Substitutions in a nanobody directed at a bacterial DUF2442 protein

The starting design is a 122-residue nanobody that meets a bacterial DUF2442 domain-containing protein mainly through its CDR3 loop. All structures and outcomes here are computed predictions, not assay measurements.

Target sequence: MTSLAPDTDIRVLAVSVDESRLSVDLMDGRSISVPLAWYPRLANATPEERAHWEVAGGGYGIHWPDIDEDLSTEGLLRGARAPQPHTPAEQPA

Starting design: EVQLVESGGGVVQPGGSLRLSCAASGFTFRIPSMSWYRQAAGIERELIASINLNGGTTYVDSVKGRFTISRDNSENTMYLQMNSLRAEDTGLYYCAAIILLDEDYGKARQYWGQGTLVTVSS

Backbone model:
Amino acid sequence: MTSLAPDTDIRVLAVSVDESRLSVDLMDGRSISVPLAWYPRLANATPEERAHWEVAGGGYGIHWPDIDEDLSTEGLLRGARAPQPHTPAEQPA
Amino acid sequence: EVQLVESGGGVVQPGGSLRLSCAASGFTFRIPSMSWYRQAAGIERELIASINLNGGTTYVDSVKGRFTISRDNSENTMYLQMNSLRAEDTGLYYCAAIILLDEDYGKARQYWGQGTLVTVSS
């Protein structure tokens, strides 16, 4: 490895959503896969609504217009998750 | 509430320079990304430059080497230094920002300014 730091590029390249996972490929080659249950609007959406995503902010955001969901690649990388108002889970303060 | 206010647009001759500013206010957490978009008459708004919290930048090829994006996180202000301006750079320049709305959720929505006009005319 050279002394040059590799360039990170957390802009979204591709998004896929299946029954259990949200998967996001980043421009720098990394991939993030998180439980879909972390994002109830996505978890409760139809396959068509899940597939209809748009790049926001030049790739730093992802928008699903049919369900008004907005996530950031920064948040995905740090493991941010939606509050769970539809489930009796531990409540973050 | 959340506001993005552009300034610095104007009329300039080809080869000239302008510096655009965009000040962000009304947010609680942070701004992972700020960007400049450009809209010429009859054309879709296009992303031309972006900058993230750690200073990483991207540019479209048509402005590389001529435009420099920067941000001052202490003032929540982004700048676009535009040098060697050409007639094709004429258009309405929009500030955009991805603003974090909820730390735990990670919801981050894109907000827009109203635009500042840049005219490059001989």
């Amino acid at each position: 490895m050279t002394s040059l730091a590799p360039d990170t590029d957390i802009r979204v390249l591709a998004v896929s959503v299946d029954e259990s996972r949200l998967s996001v490929d980043l421009m720098d080659g990394r991939s993030i896969s998180v439980p879909l249950a972390w994002y109830p609007r996505l978890a409760n959406a139809t396959p068509e609504e899940r597939a209809h995503w748009e790049v926001a902010g030049g790739g730093y955001g992802i928008h699903w217009p049919d369900i008004d969901e907005d996530l950031s690649t920064e948040g995905l990388l740090r493991g941010a998750r939606a509050p769970q108002p539809h489930t009796p889970a531990e409540q973050p303060a | 509430e959340v506001q993005l206010v552009e300034s610095g647009g104007g009329v300039v001759q080809p080869g000239g320079s302008l510096r655009l500013s965009c000040a962000a206010s009304g947010f609680t957490f942070r701004i992972p990304s700020m960007s400049w978009y450009r809209q010429a008459a009859g054309i879709e708004r296009e992303l031309i430059a972006s900058i993230n919290l750690n200073g990483g930048t991207t540019y479209v090829d048509s402005v590389k080497g001529r435009f420099t994006i920067s941000r001052d996180n202490s003032e929540n202000t982004m700048y676009l230094q535009m040098n060697s301006l050409r007639a094709e750079d004429t258009g309405l320049y929009y500030c955009a920002a991805i603003i974090l709305l909820d730390e735990d959720y990670g919801k981050a929505r894109q907000y827009w300014g109203q635009g500042t006009l840049v005219t490059v005319s001989s």

Numbering is sequential along each chain and follows no antibody scheme. In CDR3, binder K107 and R109 form salt bridges with an acidic target strand, D68 to D70, while binder E103 to Y105 lie along target R78, R81 and A82. From CDR1 and CDR2, binder S33 and N52 rest against target Y60.

1. S33L enlarges the CDR1 serine that touches target Y60. Predicted affinity falls relative to the starting design. No reliable pose emerges, so crowding by leucine beside the aromatic ring is only a possible explanation.

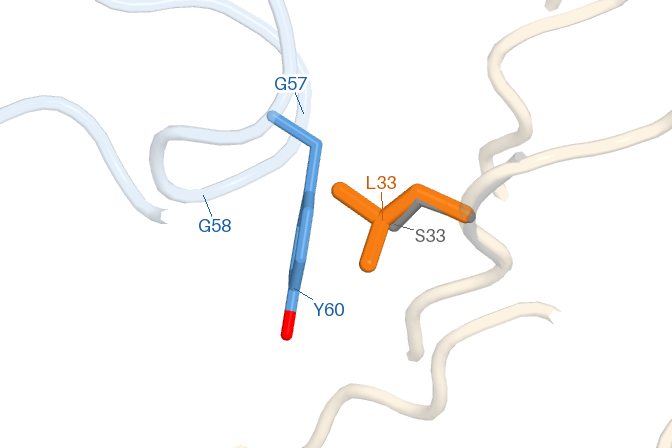
S33L, overlaid on the earlier pose near target G57, G58 and Y60, with the old side chain gray, the new one orange and target residues blue. The close-ups each come from a single predicted structure, whose polar contacts are dashed; only those that persist from model to model count as bonds in the text.

2. K107N/Q110A changes the lysine that pairs with target E69 and D70, and the glutamine that touches target A56 and hydrogen-bonds to the G57 backbone. The pair is predicted to be deleterious. The mutant cannot be placed with confidence; losing either the charge or the hydrogen bond could be responsible.

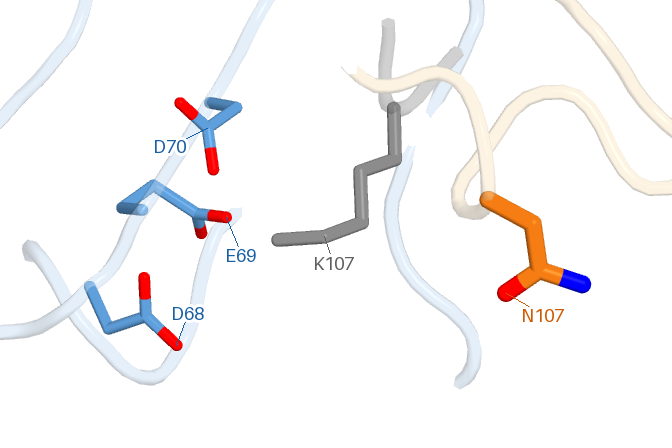
K107N, overlaid on the earlier pose beside target D68, E69 and D70.

3. G56L/G106T adds side chains to two binder glycines, the first grazing target Y60 and the second lightly touching target D70 to S72, R78 and A80. Predicted affinity decreases. Without a dependable pose, contacts cannot explain why.

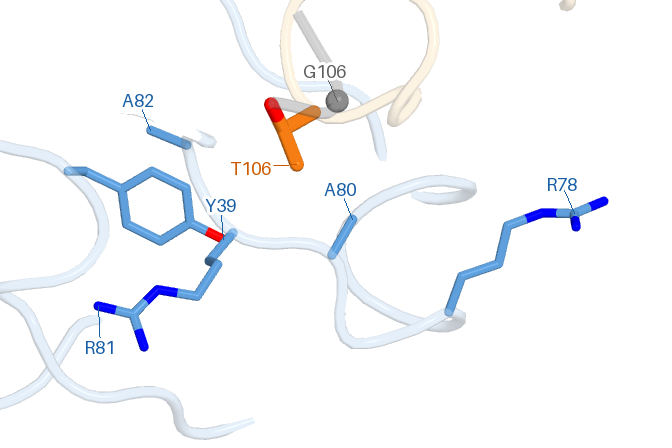
G106T with target Y39, R78 and A80 to A82.

4. S33L/K107R alters the serine against target Y60 and the lysine on the acidic strand. The mutant is expected to reduce affinity, leaving the starting design as the best design so far. Its placement is uncertain, and since S33L is unfavorable alone, the result says little about arginine.

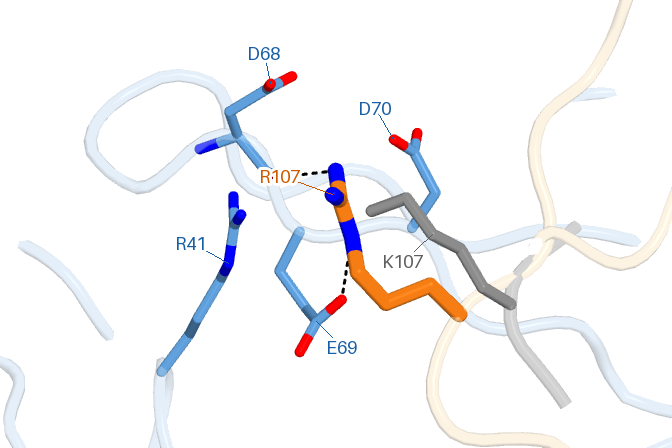
K107R with target R41 and D68 to D70.

5. R109Q neutralizes the arginine that forms salt bridges with target D68 and D70. Predicted affinity rises, and the substitution is carried forward. Glutamine only brushes D70, but the pose shifts: binder Y105 gains contacts with target W38 and Y39, and binder A108 with target D70, while hydrogen bonds to target E69, R78 and R81 are lost. The benefit may come from this rearrangement more than from glutamine itself.

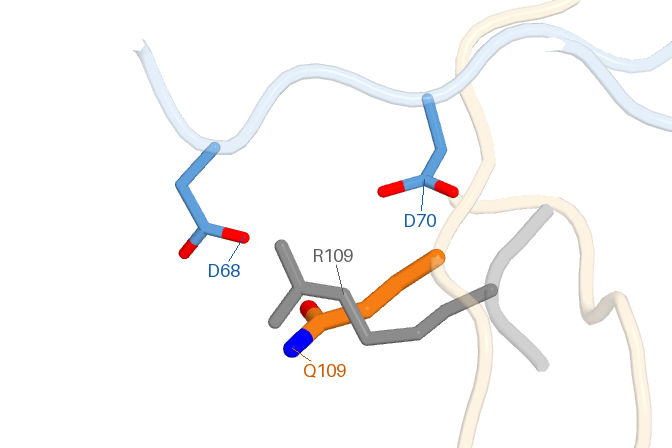
R109Q beside target D68 and D70.

6. P32L/K107R replaces a proline now resting on target S72 and a lysine now paired with target E69. The combination is predicted to be beneficial and joins R109Q in the best design so far. The pose moves again, setting binder L32 against target E74. Binder R107 bridges target E69 and D70 and hydrogen-bonds to the D68 backbone, though target R41 remains close. Arginine's broad guanidinium group plausibly suits these clustered acceptors, but either substitution could supply the gain.

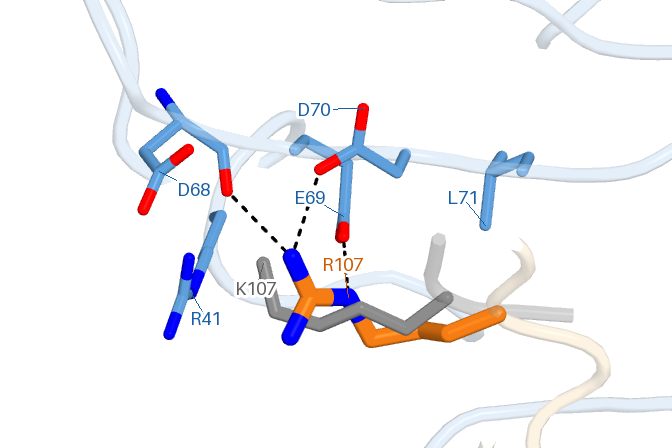
K107R among target R41 and D68 to L71.

7. L32H/R107Y exchanges the leucine on target E74 and the arginine on the acidic strand for aromatic residues. Predicted affinity falls. In a shifted pose, histidine scarcely reaches E74, while tyrosine lies against target Y39, E69 and L71 and hydrogen-bonds to the W38 backbone. These contacts apparently fail to repay the lost salt bridges and leucine packing.

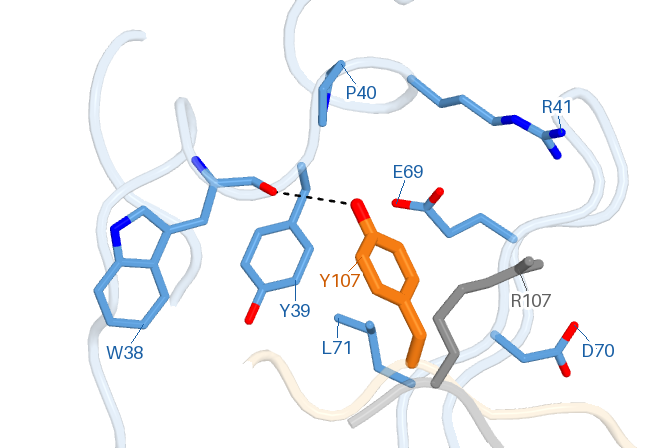
R107Y with target W38 to R41 and E69 to L71.

8. S33Q/T58S lengthens the serine beside target Y60 and trims the CDR2 threonine that rests on target R11. Predicted affinity decreases sharply. No trustworthy pose is found; glutamine may be too bulky here, although the threonine's lost methyl group could also matter.

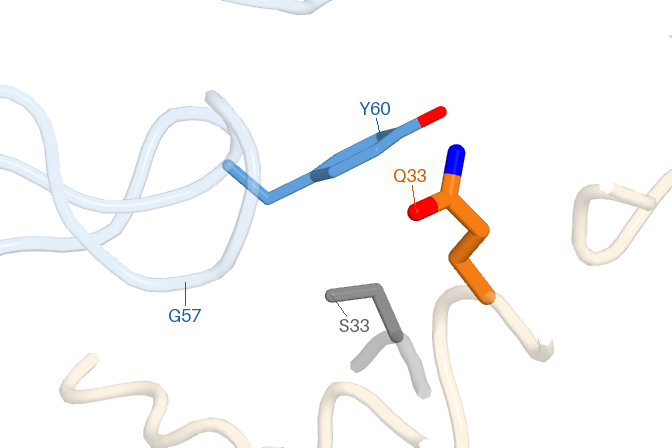
S33Q beside target G57 and Y60.

9. S33Q/E103D combines the same change beside target Y60 with shortening of the glutamate that pairs with target R78. This mutant is predicted to be strongly deleterious, and its binding mode is unresolved. Suspicion falls on S33Q, shared with the previous mutant, but neither isolates it.

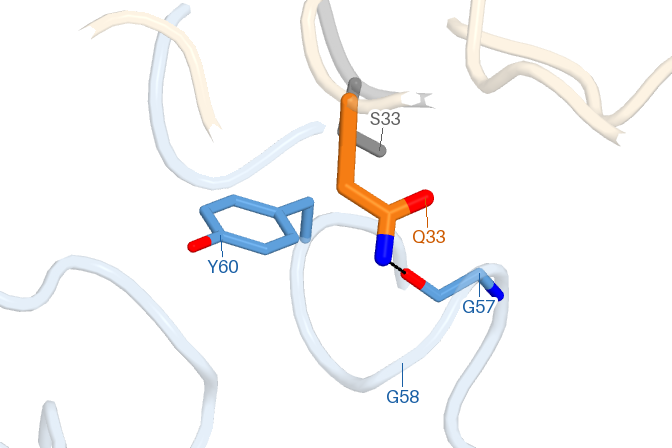
S33Q with target G57, G58 and Y60.

10. Q109H/Q110W replaces two glutamines that hydrogen-bond to target D70 and the target G57 backbone, respectively. Predicted affinity falls steeply. Rigid rings may fit poorly where flexible amides served, though there is no reliable pose to confirm this.

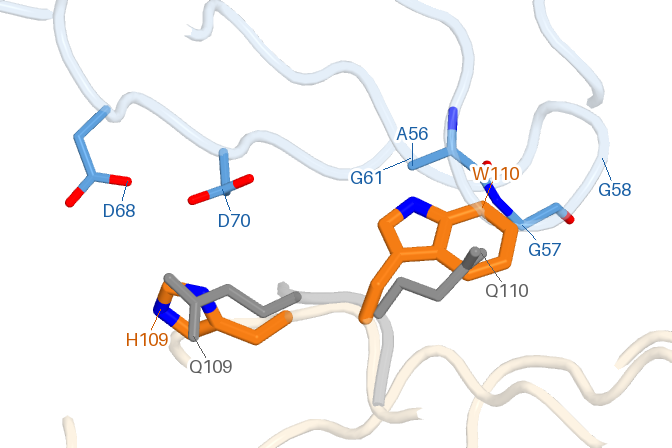
Q109H/Q110W, overlaid on the earlier pose near target A56, G57, D68 and D70.

11. E103D/D104S changes the glutamate paired with target R78 and the aspartate whose backbone hydrogen-bonds to that of target R81. The pair is expected to reduce affinity greatly. The mutant has no well-defined placement; shorter reach and less negative charge might weaken its hold on these arginines.

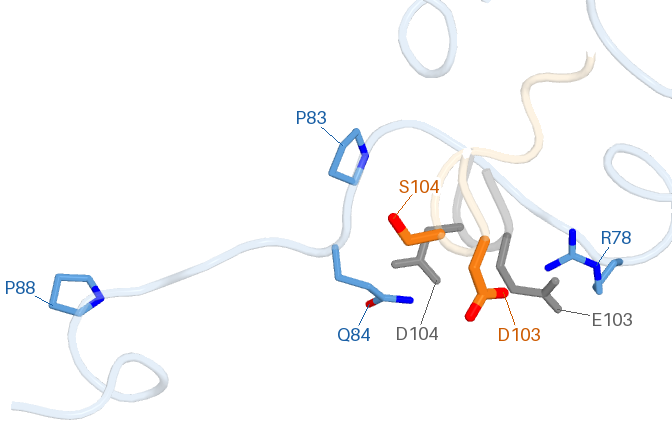
E103D/D104S with target R78, P83, Q84 and P88.

12. G106Y/Q109R replaces a glycine whose backbone hydrogen-bonds to target S72 and returns the glutamine on target D70 to arginine. Predicted affinity increases greatly, and the best design so far now differs from the start by P32L/G106Y/K107R. Binder Y106 nestles against target Y39, R81, A82 and P83, and binder R109 regains its salt bridges to target D68 and D70. As the pose shifts, binder Y105 moves onto target E74 and R78. The new aromatic packing is a plausible source of the gain, since arginine fared worse than glutamine in mutant 5, but the two substitutions may cooperate.

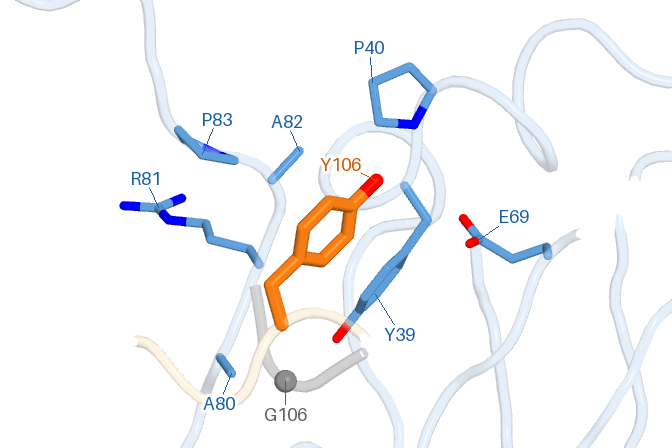
G106Y among target Y39, P40, E69 and A80 to P83.

13. S33G removes the small side chain lying against target Y60. The substitution is predicted to be strongly deleterious. Glycine keeps no steady contact, and binder I98 loses its packing against target A56. Serine probably fills a small space and may also restrain the loop.

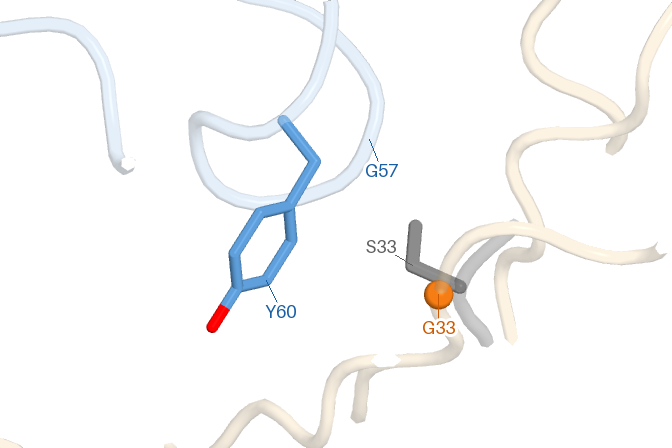
S33G beside target G57 and Y60.

14. R107I puts a branched hydrocarbon in place of the arginine that engages target D68, E69 and D70. Predicted affinity falls sharply. Isoleucine finds no lasting partner, and the backbone hydrogen bond between binder A108 and target D70 disappears. This single change suggests that arginine both complements the strand's charge and holds the neighboring backbone against it.

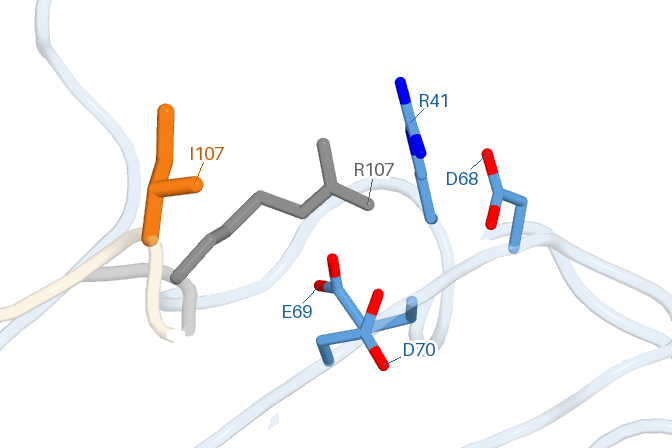
R107I with target R41 and D68 to D70.

15. D104G/Y105D alters an aspartate that only grazes target A80 and the tyrosine lying on target E74 and R78. A large decrease in predicted affinity follows. Glycine makes no stable contact, and the new aspartate hardly reaches R78. Lost aromatic packing and a negative charge near E74 are possible causes, as is a looser loop.

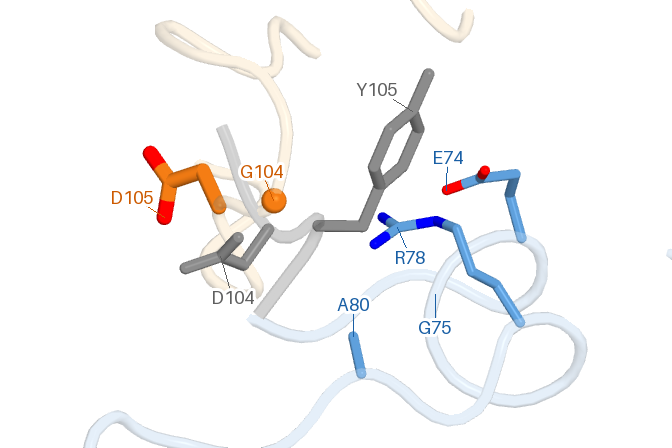
D104G/Y105D with target E74, G75, R78 and A80.

16. L32V/Y106F shortens the leucine on target E74 and removes the hydroxyl from the tyrosine against target Y39 and R81 to P83. Together they are expected to reduce affinity greatly. The pose shifts, valine only skims E74, and phenylalanine lies on target G79 instead. Binder R107 also loses bonds to target D68 and D70. Conservative changes can apparently unsettle the wider interface, though their shares cannot be separated here.

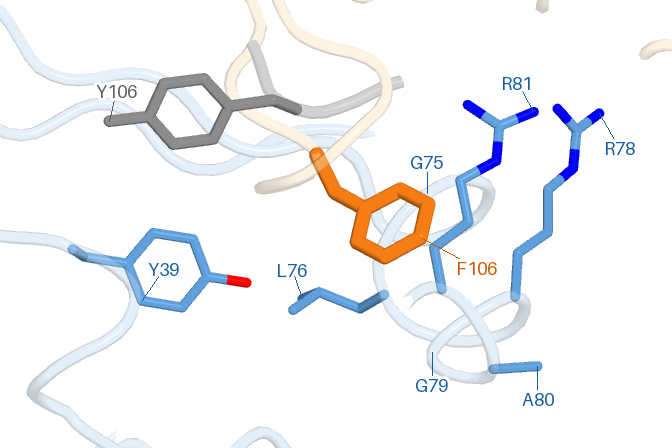
Y106F with target Y39, G75, L76 and R78 to R81.

17. S33N/T58Q introduces amides in place of the serine on target Y60 and the threonine on target R11. Predicted affinity decreases. Asparagine still lies against Y60, whereas glutamine makes only glancing contact with target D9, R11 and Y60. Looser packing at R11 may contribute, but a cost from asparagine cannot be excluded.

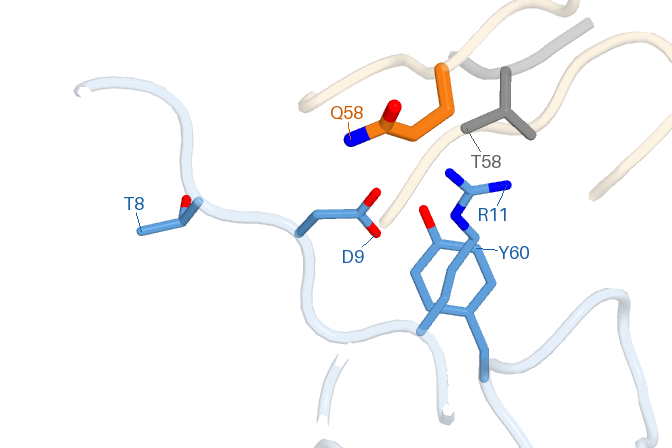
T58Q with target T8, D9, R11 and Y60.

The best design overall is mutant 12, which carries P32L/G106Y/K107R and has the starting arginine at position 109. Its predicted affinity is far above that of the starting design, and its interface is modelled with confidence.

Final design: EVQLVESGGGVVQPGGSLRLSCAASGFTFRILSMSWYRQAAGIERELIASINLNGGTTYVDSVKGRFTISRDNSENTMYLQMNSLRAEDTGLYYCAAIILLDEDYYRARQYWGQGTLVTVSS

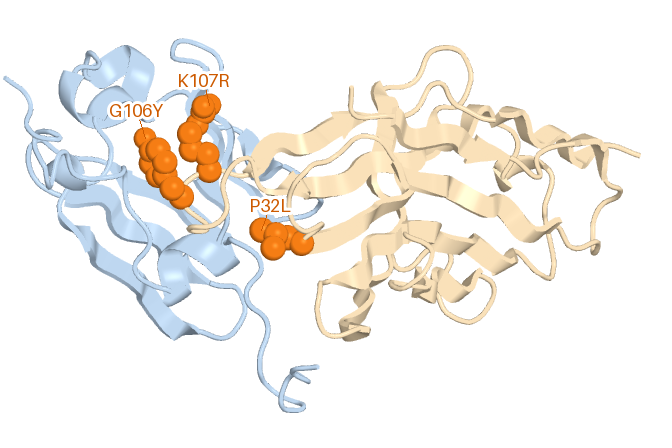
The final complex, with the target pale blue, the binder pale orange and the side chains that differ from the start as orange spheres.

Against this target, the predictions favor a CDR3 that combines positive charge with aromatic packing. Binder R107 and R109 face the acidic target strand D68 to D70, with a backbone hydrogen bond from binder A108 between them. The case for arginine is strongest at 107; at 109, glutamine is preferred in the starting context. Tyrosines are favored at binder 105, against target E74 and R78, and at binder 106, against target Y39 and R81 to P83, although the evidence for both comes from paired substitutions.

Around this core, the predictions favor leucine at binder 32 against target E74, a small serine at 33 against target Y60, threonine at 58 against target R11, and glutamine at 110 on the target G57 backbone. Single substitutions argue against leucine or glycine at binder 33 and isoleucine at 107. Paired ones also caution against amides at 33, other uncharged residues at 107, bulky rings at 109 and 110, and replacing either tyrosine.